# Mutating a nanobody against an Actinomycetota endonuclease

The target is an endonuclease from Actinomycetota, or possibly one domain of it: MAEILARDGAECIWCRRPIDVGLVEATTEHLVPRIKGGPSIIENEVAACRRCNGQRGHVTPAEWIDECERRGWEPNRTAVIAALRRLETAFAERGGMRRIRPYVASQLRRLTKHERKN

The starting nanobody, numbered sequentially along its chain, is: QVQLVESGGGSVQAGGSLRLSCAASGRTSSIPNMAWFRQAPGKERENVAVIWLRLGLTYYAESVKGRFTISRDNAKNTVYLQMNSLKPEDTAVYYCAASSSSGIRVTDPNSFDYWGQGTQVTVSS

Folding the sequences together gives this model.
Amino acid sequence: MAEILARDGAECIWCRRPIDVGLVEATTEHLVPRIKGGPSIIENEVAACRRCNGQRGHVTPAEWIDECERRGWEPNRTAVIAALRRLETAFAERGGMRRIRPYVASQLRRLTKHERKN
Amino acid sequence: QVQLVESGGGSVQAGGSLRLSCAASGRTSSIPNMAWFRQAPGKERENVAVIWLRLGLTYYAESVKGRFTISRDNAKNTVYLQMNSLKPEDTAVYYCAASSSSGIRVTDPNSFDYWGQGTQVTVSS
């Protein structure tokens, strides 16, 4: 937990509510879900409030960002992209994890495809 | 709105210990975290330790893990840095920092609004 908060800041990555002031329950979650092959490494962990962690379930990062925006929230898209890129670096340096490499690449492609036109 | 005053710096032989204190005054009840930073001559200010006051979590830079401990006094608005097994490379000016904002990146000195004056720590070999 402390390393994730130091890396990313003490807010929910999805709804942006602060998690360091005692107003919401803080959790860690796998950015790529364990059931999808997501590894138990810190590069795959993000801070989220209990509500967002529970409501996301196993939805992909890009789909969940779309749902967060539809709800009127402002998910931290930049931090999600950064986390997916850290996972790609971890795959390249450590090898293995072949099952989730296409998942991460697809999510990065989807998340970065529509950022540029402004 | 918040004033921070460090104390406890000084000179010590390598392997020795020092305890720094940071007394906070003013509007301290809304502060979500406090931190210690240090700056050696010719180097950038770097994070040493963080405490998230309401979460009860602590964070340490890798170079000080296992040697330094950040803590708070429950009865006072005071945060401590216990520095054990000191090395010459720990020589620096040590600063206490606080932010009025939540959710900040606590290792970035630019995220902090309030700073103490600094206290010199010198570790001789």
């Amino acid at each position: 937990m402390a390393e994730i908060l130091a890396r990313d800041g003490a807010e929910c990555i999805w709804c942006r509510r602060p998690i360091d002031v005692g107003l919401v329950e803080a959790t860690t979650e796998h950015l790529v879900p364990r059931i999808k092959g997501g590894p138990s490494i810190i590069e795959n962990e993000v801070a989220a409030c209990r509500r967002c962690n529970g409501q996301r379930g196993h939805v992909t990062p890009a789909e969940w960002i779309d749902e967060c925006e539809r709800r009127g929230w402002e998910p931290n898209r930049t931090a999600v992209i950064a986390a997916l890129r850290r996972l790609e670096t971890a795959f390249a340096e450590r090898g293995g994890m072949r099952r989730i490499r296409p998942y991460v690449a697809s999510q990065l492609r989807r998340l970065t495809k529509h950022e540029r036109k402004n | 709105q918040v004033q921070l005053v460090e104390s406890g710096g000084g000179s010590v032989q390598a392997g020795g210990s020092l305890r720094l204190s940071c007394a906070a005054s003013g509007r301290t009840s809304s502060i979500p975290n406090m931190a210690w930073f240090r700056q050696a001559p010719g180097k950038e200010r770097e994070n040493v330790a963080v405490i998230w006051l309401r979460l009860g979590l602590t964070y340490y830079a890798e170079s000080v893990k296992g040697r330094f401990t950040i803590s708070r006094d429950n009865a006072k608005n005071t945060v401590y840095l216990q520095m054990n097994s000191l090395k010459p490379e720990d020589t620096a000016v040590y600063y206490c920092a606080a932010s009025s904002s939540s959710g900040i990146r606590v290792t970035d000195p630019n995220s902090f609004d309030y700073w103490g004056q600094g206290t010199q720590v010198t570790v001789s070999s």

All structures and binding outcomes here are computational predictions, and none has been measured.

1. What does L55G do in the binder's CDR2? L55 rests against I19 and D20 in a target loop. The mutant is a far poorer predicted binder than the starting design, which remains the running best. No reliable bound structure emerges. Glycine removes the side chain and loosens the backbone, so the leucine's packing probably helps hold CDR2 against this loop.

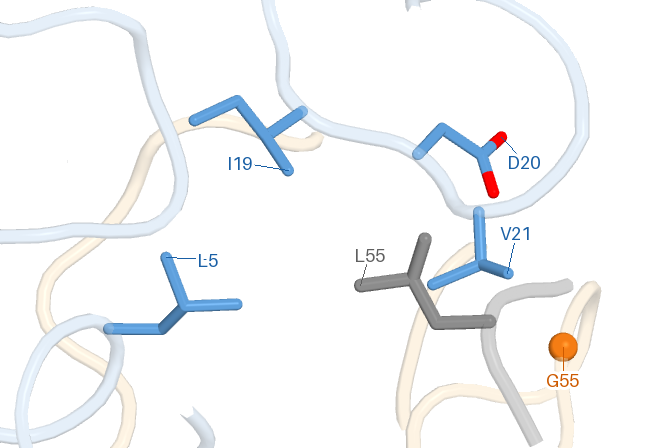
L55G near target L5, I19, D20 and V21, with the old side chain in gray, the new one in orange and the target's residues in blue. Here and below, any dashes link polar atoms that lie close in one sampled model; the text counts only contacts that most of the models share.

2. How does S102N fare in CDR3? The binder's serine lies against target P18. Predicted affinity is about the same, and the mutation is not kept. Asparagine touches V21 as well as P18, so a slightly longer polar side chain seems to fit, though the added contact brings no evident benefit.

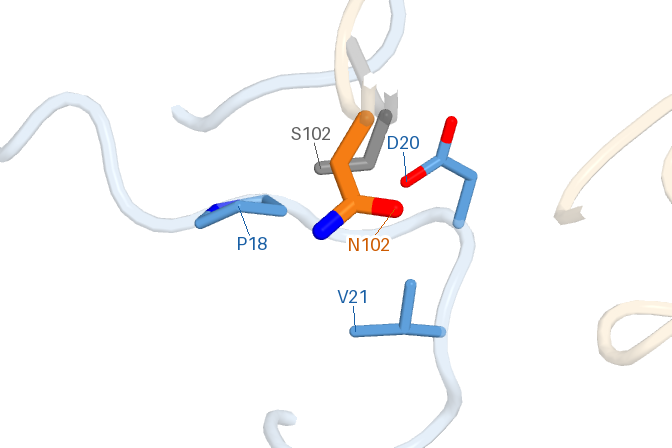
S102N with target P18, D20 and V21.

3. What about I104H, two residues along? The isoleucine only grazes target G9 and A10. This mutant is a better predicted binder and becomes the running best. Histidine itself just brushes G9, but its neighbors shift. Binder S102 now packs against A10, forms a backbone-to-backbone hydrogen bond with it and also bonds to D20, while binder G103 loses its bond to D20. The gain may therefore come from how CDR3 settles on the target.

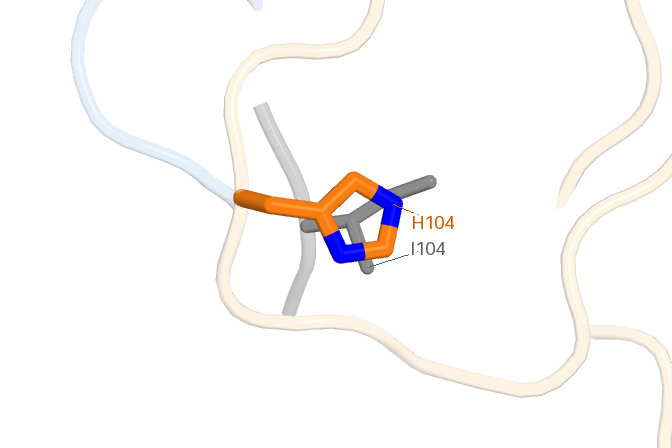
I104H, with no target residue close enough to be drawn.

4. What happens with L57F? This CDR2 leucine contacts M1 and A2 at the target's N-terminus. Predicted affinity is much lower, so L57 stays. The complex cannot be modelled with confidence. Both side chains are hydrophobic, which suggests that the trouble is shape: a broad, rigid ring may not fit where leucine does.

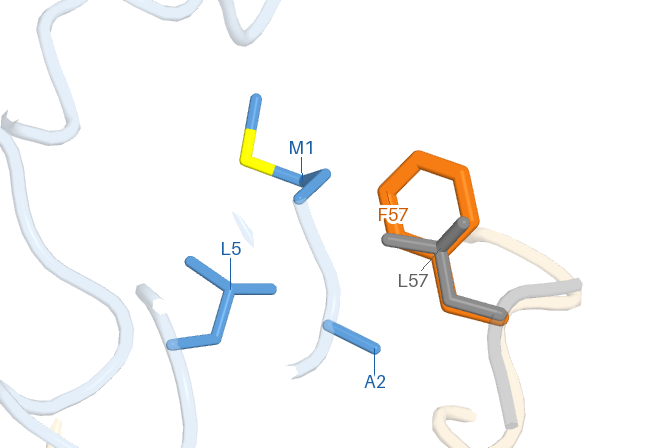
L57F with target M1, A2 and L5.

5. How does the binder respond to S102Y? In the running best, S102 packs against target A10 and hydrogen-bonds to both the A10 backbone and D20. The result is a much poorer predicted binder, and it is set aside. There is no dependable pose to inspect. Since asparagine was tolerated here in the starting design, the likely problem is tyrosine's bulk between the two target loops.

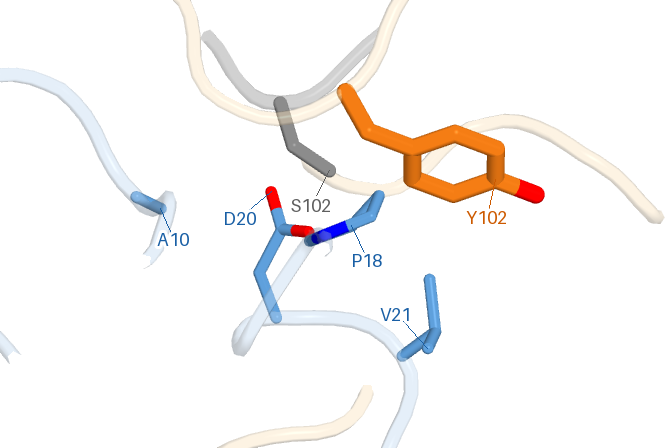
S102Y with target A10, P18, D20 and V21.

6. What do L55Q, T58S, Y59F and H104F do together? Binder L55 packs against target D20, and Y59 lies on A2, E3 and A6 of the N-terminal helix. T58 and H104 only skim A2 and G9, respectively. Predicted affinity is far lower, and none of the four is kept. With no trustworthy complex, the cause stays open. Losing L55 again is a plausible contributor, but the missing tyrosine hydroxyl or either other change could matter too.

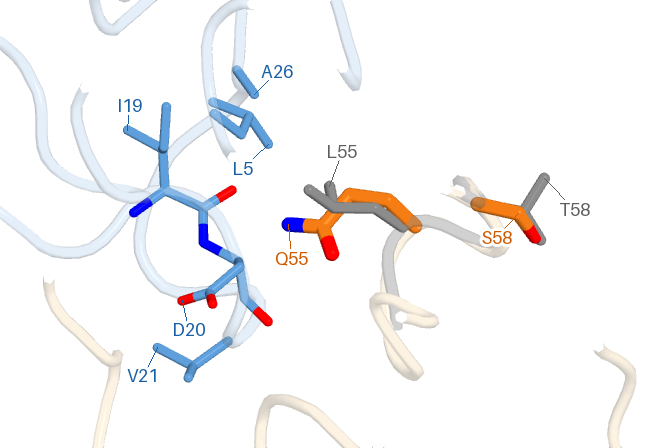
L55Q and T58S laid onto the earlier design's pose, with target L5, I19, D20, V21 and A26.

7. What comes of P32H in CDR1? The binder's proline makes only glancing contact with target D20 and V21. Predicted affinity is higher, and this mutant takes over as the running best. Histidine packs against V21, and binder V106 gains a backbone-to-backbone hydrogen bond with target A6. The ring probably covers the valine more fully, and removing proline's backbone constraint may also help the loops adjust.

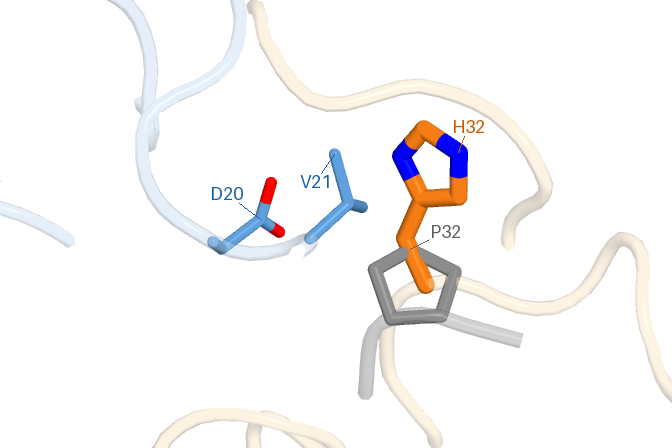
P32H with target D20 and V21.

8. What is the effect of G103L? This CDR3 glycine sits lightly against target G9 and E11. The mutant is a far poorer predicted binder, so glycine stays. L103 makes backbone hydrogen bonds with G9 and A10, while binder S102 loses its packing on P18. These contacts do not readily explain so large a drop. One possibility is that the loop needs a backbone shape that glycine adopts more easily.

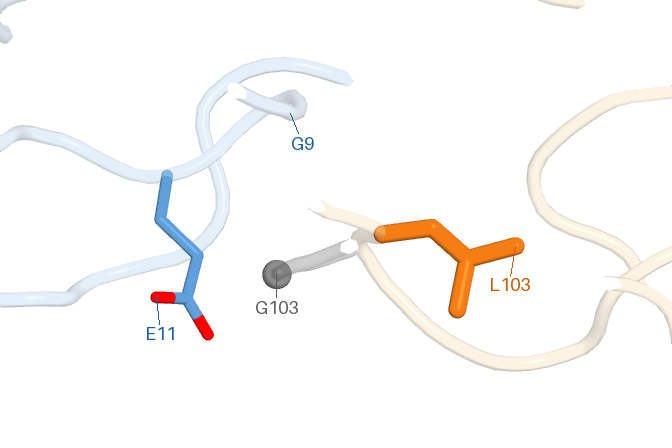
G103L with target G9 and E11.

9. What does S102G change? The binder's serine now packs against target A10 and P18 and still hydrogen-bonds to A10 and D20. Predicted affinity is essentially unchanged, and the running best keeps its serine. Glycine only brushes P18, D20 and V21, but binder N33 bonds to D20, and the G103 backbone bonds to both A10 and D20. Meanwhile, binder W52 and V106 lose their contacts with A6. The gains and losses appear to cancel.

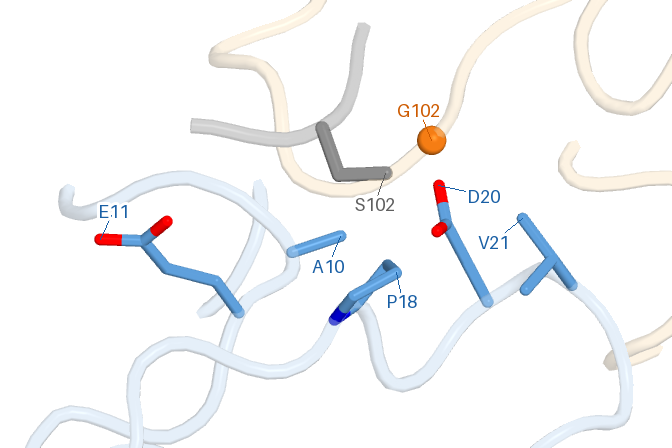
S102G with target A10, E11, P18, D20 and V21.

10. Where does H32Y lead? The binder's histidine rests on target V21. This mutant has much lower predicted affinity and is dropped. Tyrosine still packs on V21, but S102 loses its hold on A10 and D20. Binder G103 bonds to those residues instead, and binder R105 bonds to the backbone of target R7. The larger ring may disturb CDR3 in this sequence, although the exchange of contacts does not account for the size of the loss.

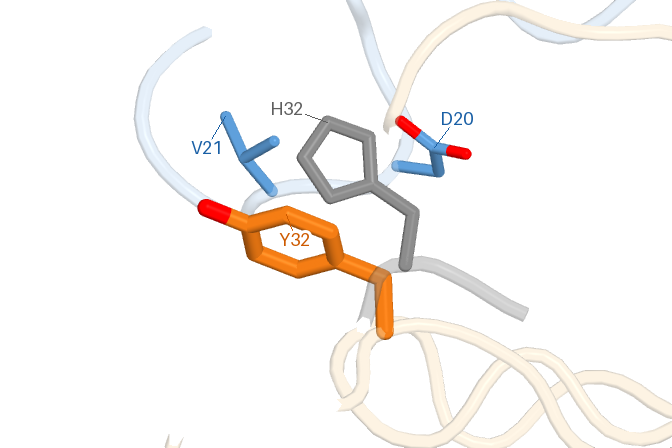
H32Y with target D20 and V21.

11. How do H32Y, S99T, S102G and T107I behave in combination? H32 packs on target V21, and S102 engages A10, P18 and D20, while binder S99 and T107 have no consistent target contact. The combination is a better predicted binder and becomes the running best, with all four mutations carried forward. Y32 stays on V21, T99 makes no lasting contact, and I107 packs against target A6. As with S102G alone, N33 and G103 take up hydrogen bonds to the target loops, and W52 and V106 let go of A6. Perhaps glycine makes room for tyrosine while isoleucine restores cover on A6, but no single mutation can be credited. H32Y evidently depends on its surroundings.

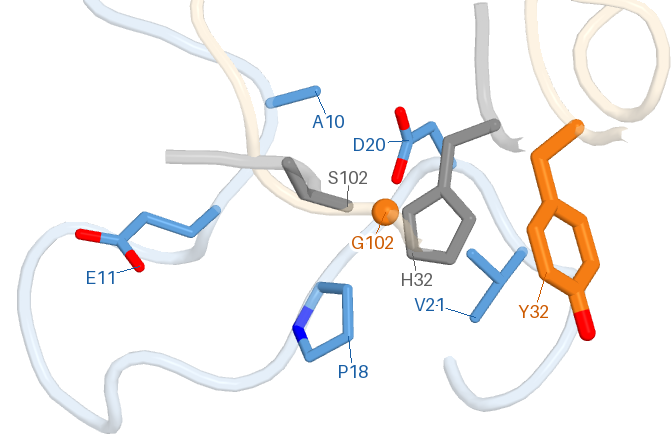
S102G and H32Y with target A10, E11, P18, D20 and V21.

12. What follows from N33M, L57E, T58H and G102I? Binder N33 hydrogen-bonds to target D20, and L57 packs on M1. T58 grazes A2, and G102 grazes P18, D20 and V21. Predicted affinity is far lower, leaving the running best unchanged. No credible pose is found. Methionine cannot replace asparagine's side-chain bond, glutamate puts charge at a hydrophobic contact, and isoleucine adds bulk at 102. Any of the four changes could contribute.

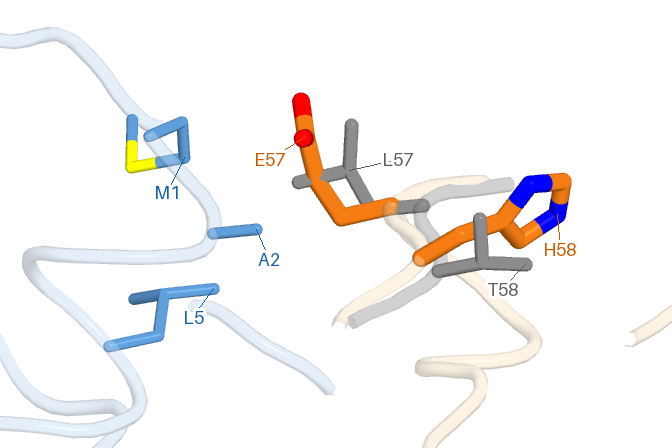
L57E and T58H with target M1, A2 and L5.

13. And what of Y32L, R54K, L57A and I107N? The binder's Y32 contacts target V21, R54 contacts D20 and V21, L57 contacts M1, and I107 contacts A6. Together these mutations give a much poorer predicted binder and are discarded. The model cannot place the mutant reliably. Each swap shrinks a packing side chain or makes it polar, so the losses may add up, though their separate effects are unknown.

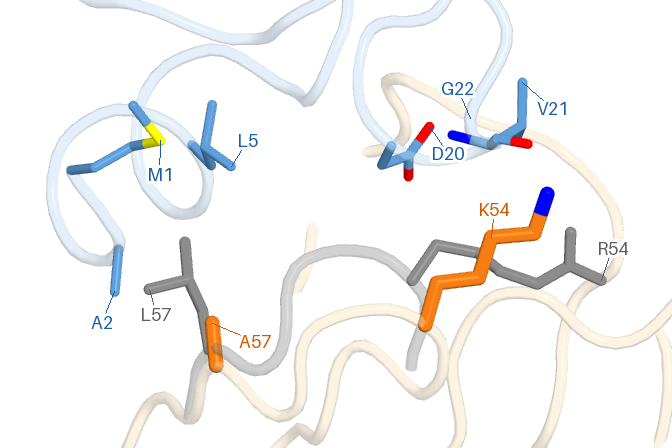
R54K and L57A laid onto the earlier design's pose, with target M1, A2, L5, D20, V21 and G22.

14. What difference does F112L make? This CDR3 phenylalanine has no regular contact with the target. Predicted affinity stays about level, and F112 is retained. Leucine does not engage the target either, although binder W52 regains contact with A6. A hydrophobic swap away from the interface seems to matter little here.

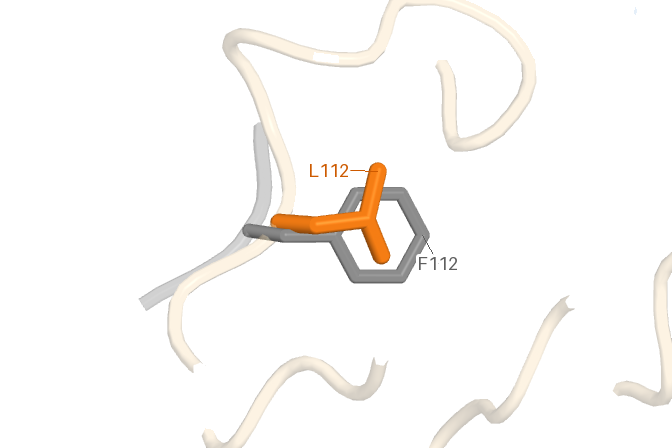
F112L, with no target residue near enough to be drawn.

15. How does W52D play out? This CDR2 tryptophan spans target A2 and L5 on the helix and D20 in the loop. The mutant is a far poorer predicted binder and is not kept. It yields no convincing complex. Aspartate removes a broad nonpolar surface and brings negative charge near D20, and both probably hurt.

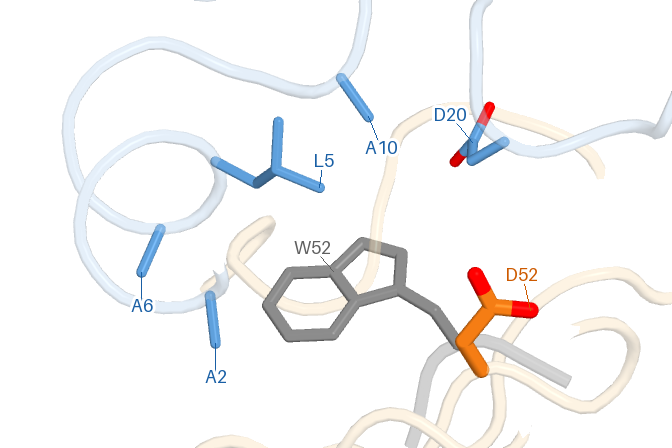
W52D laid onto the earlier design's pose, with target A2, L5, A6, A10 and D20.

The best design overall is mutant 11, a far better predicted binder than the start, with a confidently modelled interface. It carries P32Y, S99T, S102G, I104H and T107I: QVQLVESGGGSVQAGGSLRLSCAASGRTSSIYNMAWFRQAPGKERENVAVIWLRLGLTYYAESVKGRFTISRDNAKNTVYLQMNSLKPEDTAVYYCAATSSGGHRVIDPNSFDYWGQGTQVTVSS

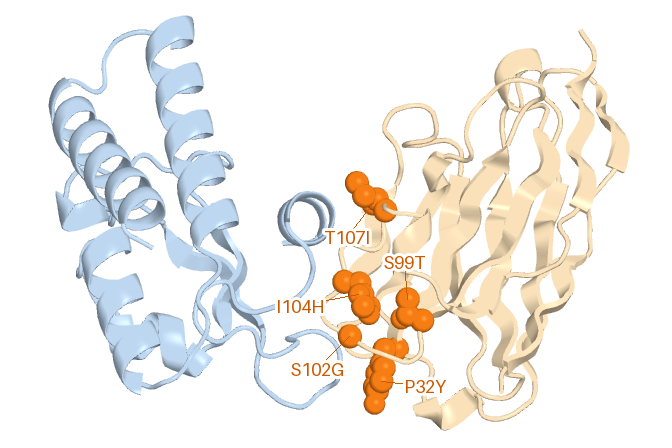
The whole final complex, with the target in pale blue, the binder in pale orange and the side chains that differ from the start as orange spheres.

For this target, the predictions favor hydrophobic cover over its N-terminal end. Binder W52 lies on A2 and L5, L57 on M1, Y59 on A2, E3 and A6, and I107 on A6. Framework K65 adds a salt bridge to target E3, though its contribution is untested. At the target's D20 and V21, the predictions favor leucine at binder position 55 and a ring at 32: histidine, or tyrosine alongside the other mutations of mutant 11. Binder R54 packs there too, and N33 supplies a hydrogen bond.

CDR3 holds the target loops largely through its backbone, with G103 and H104 bonding to A10, G103 also bonding to D20, and R105 resting on G9. The favored choices are a small residue at 102, glycine at 103 and histidine at 104. The predictions argue against bulk at 102 or 103, phenylalanine at 57, stripping the side chain from 55, and an acidic residue in place of W52.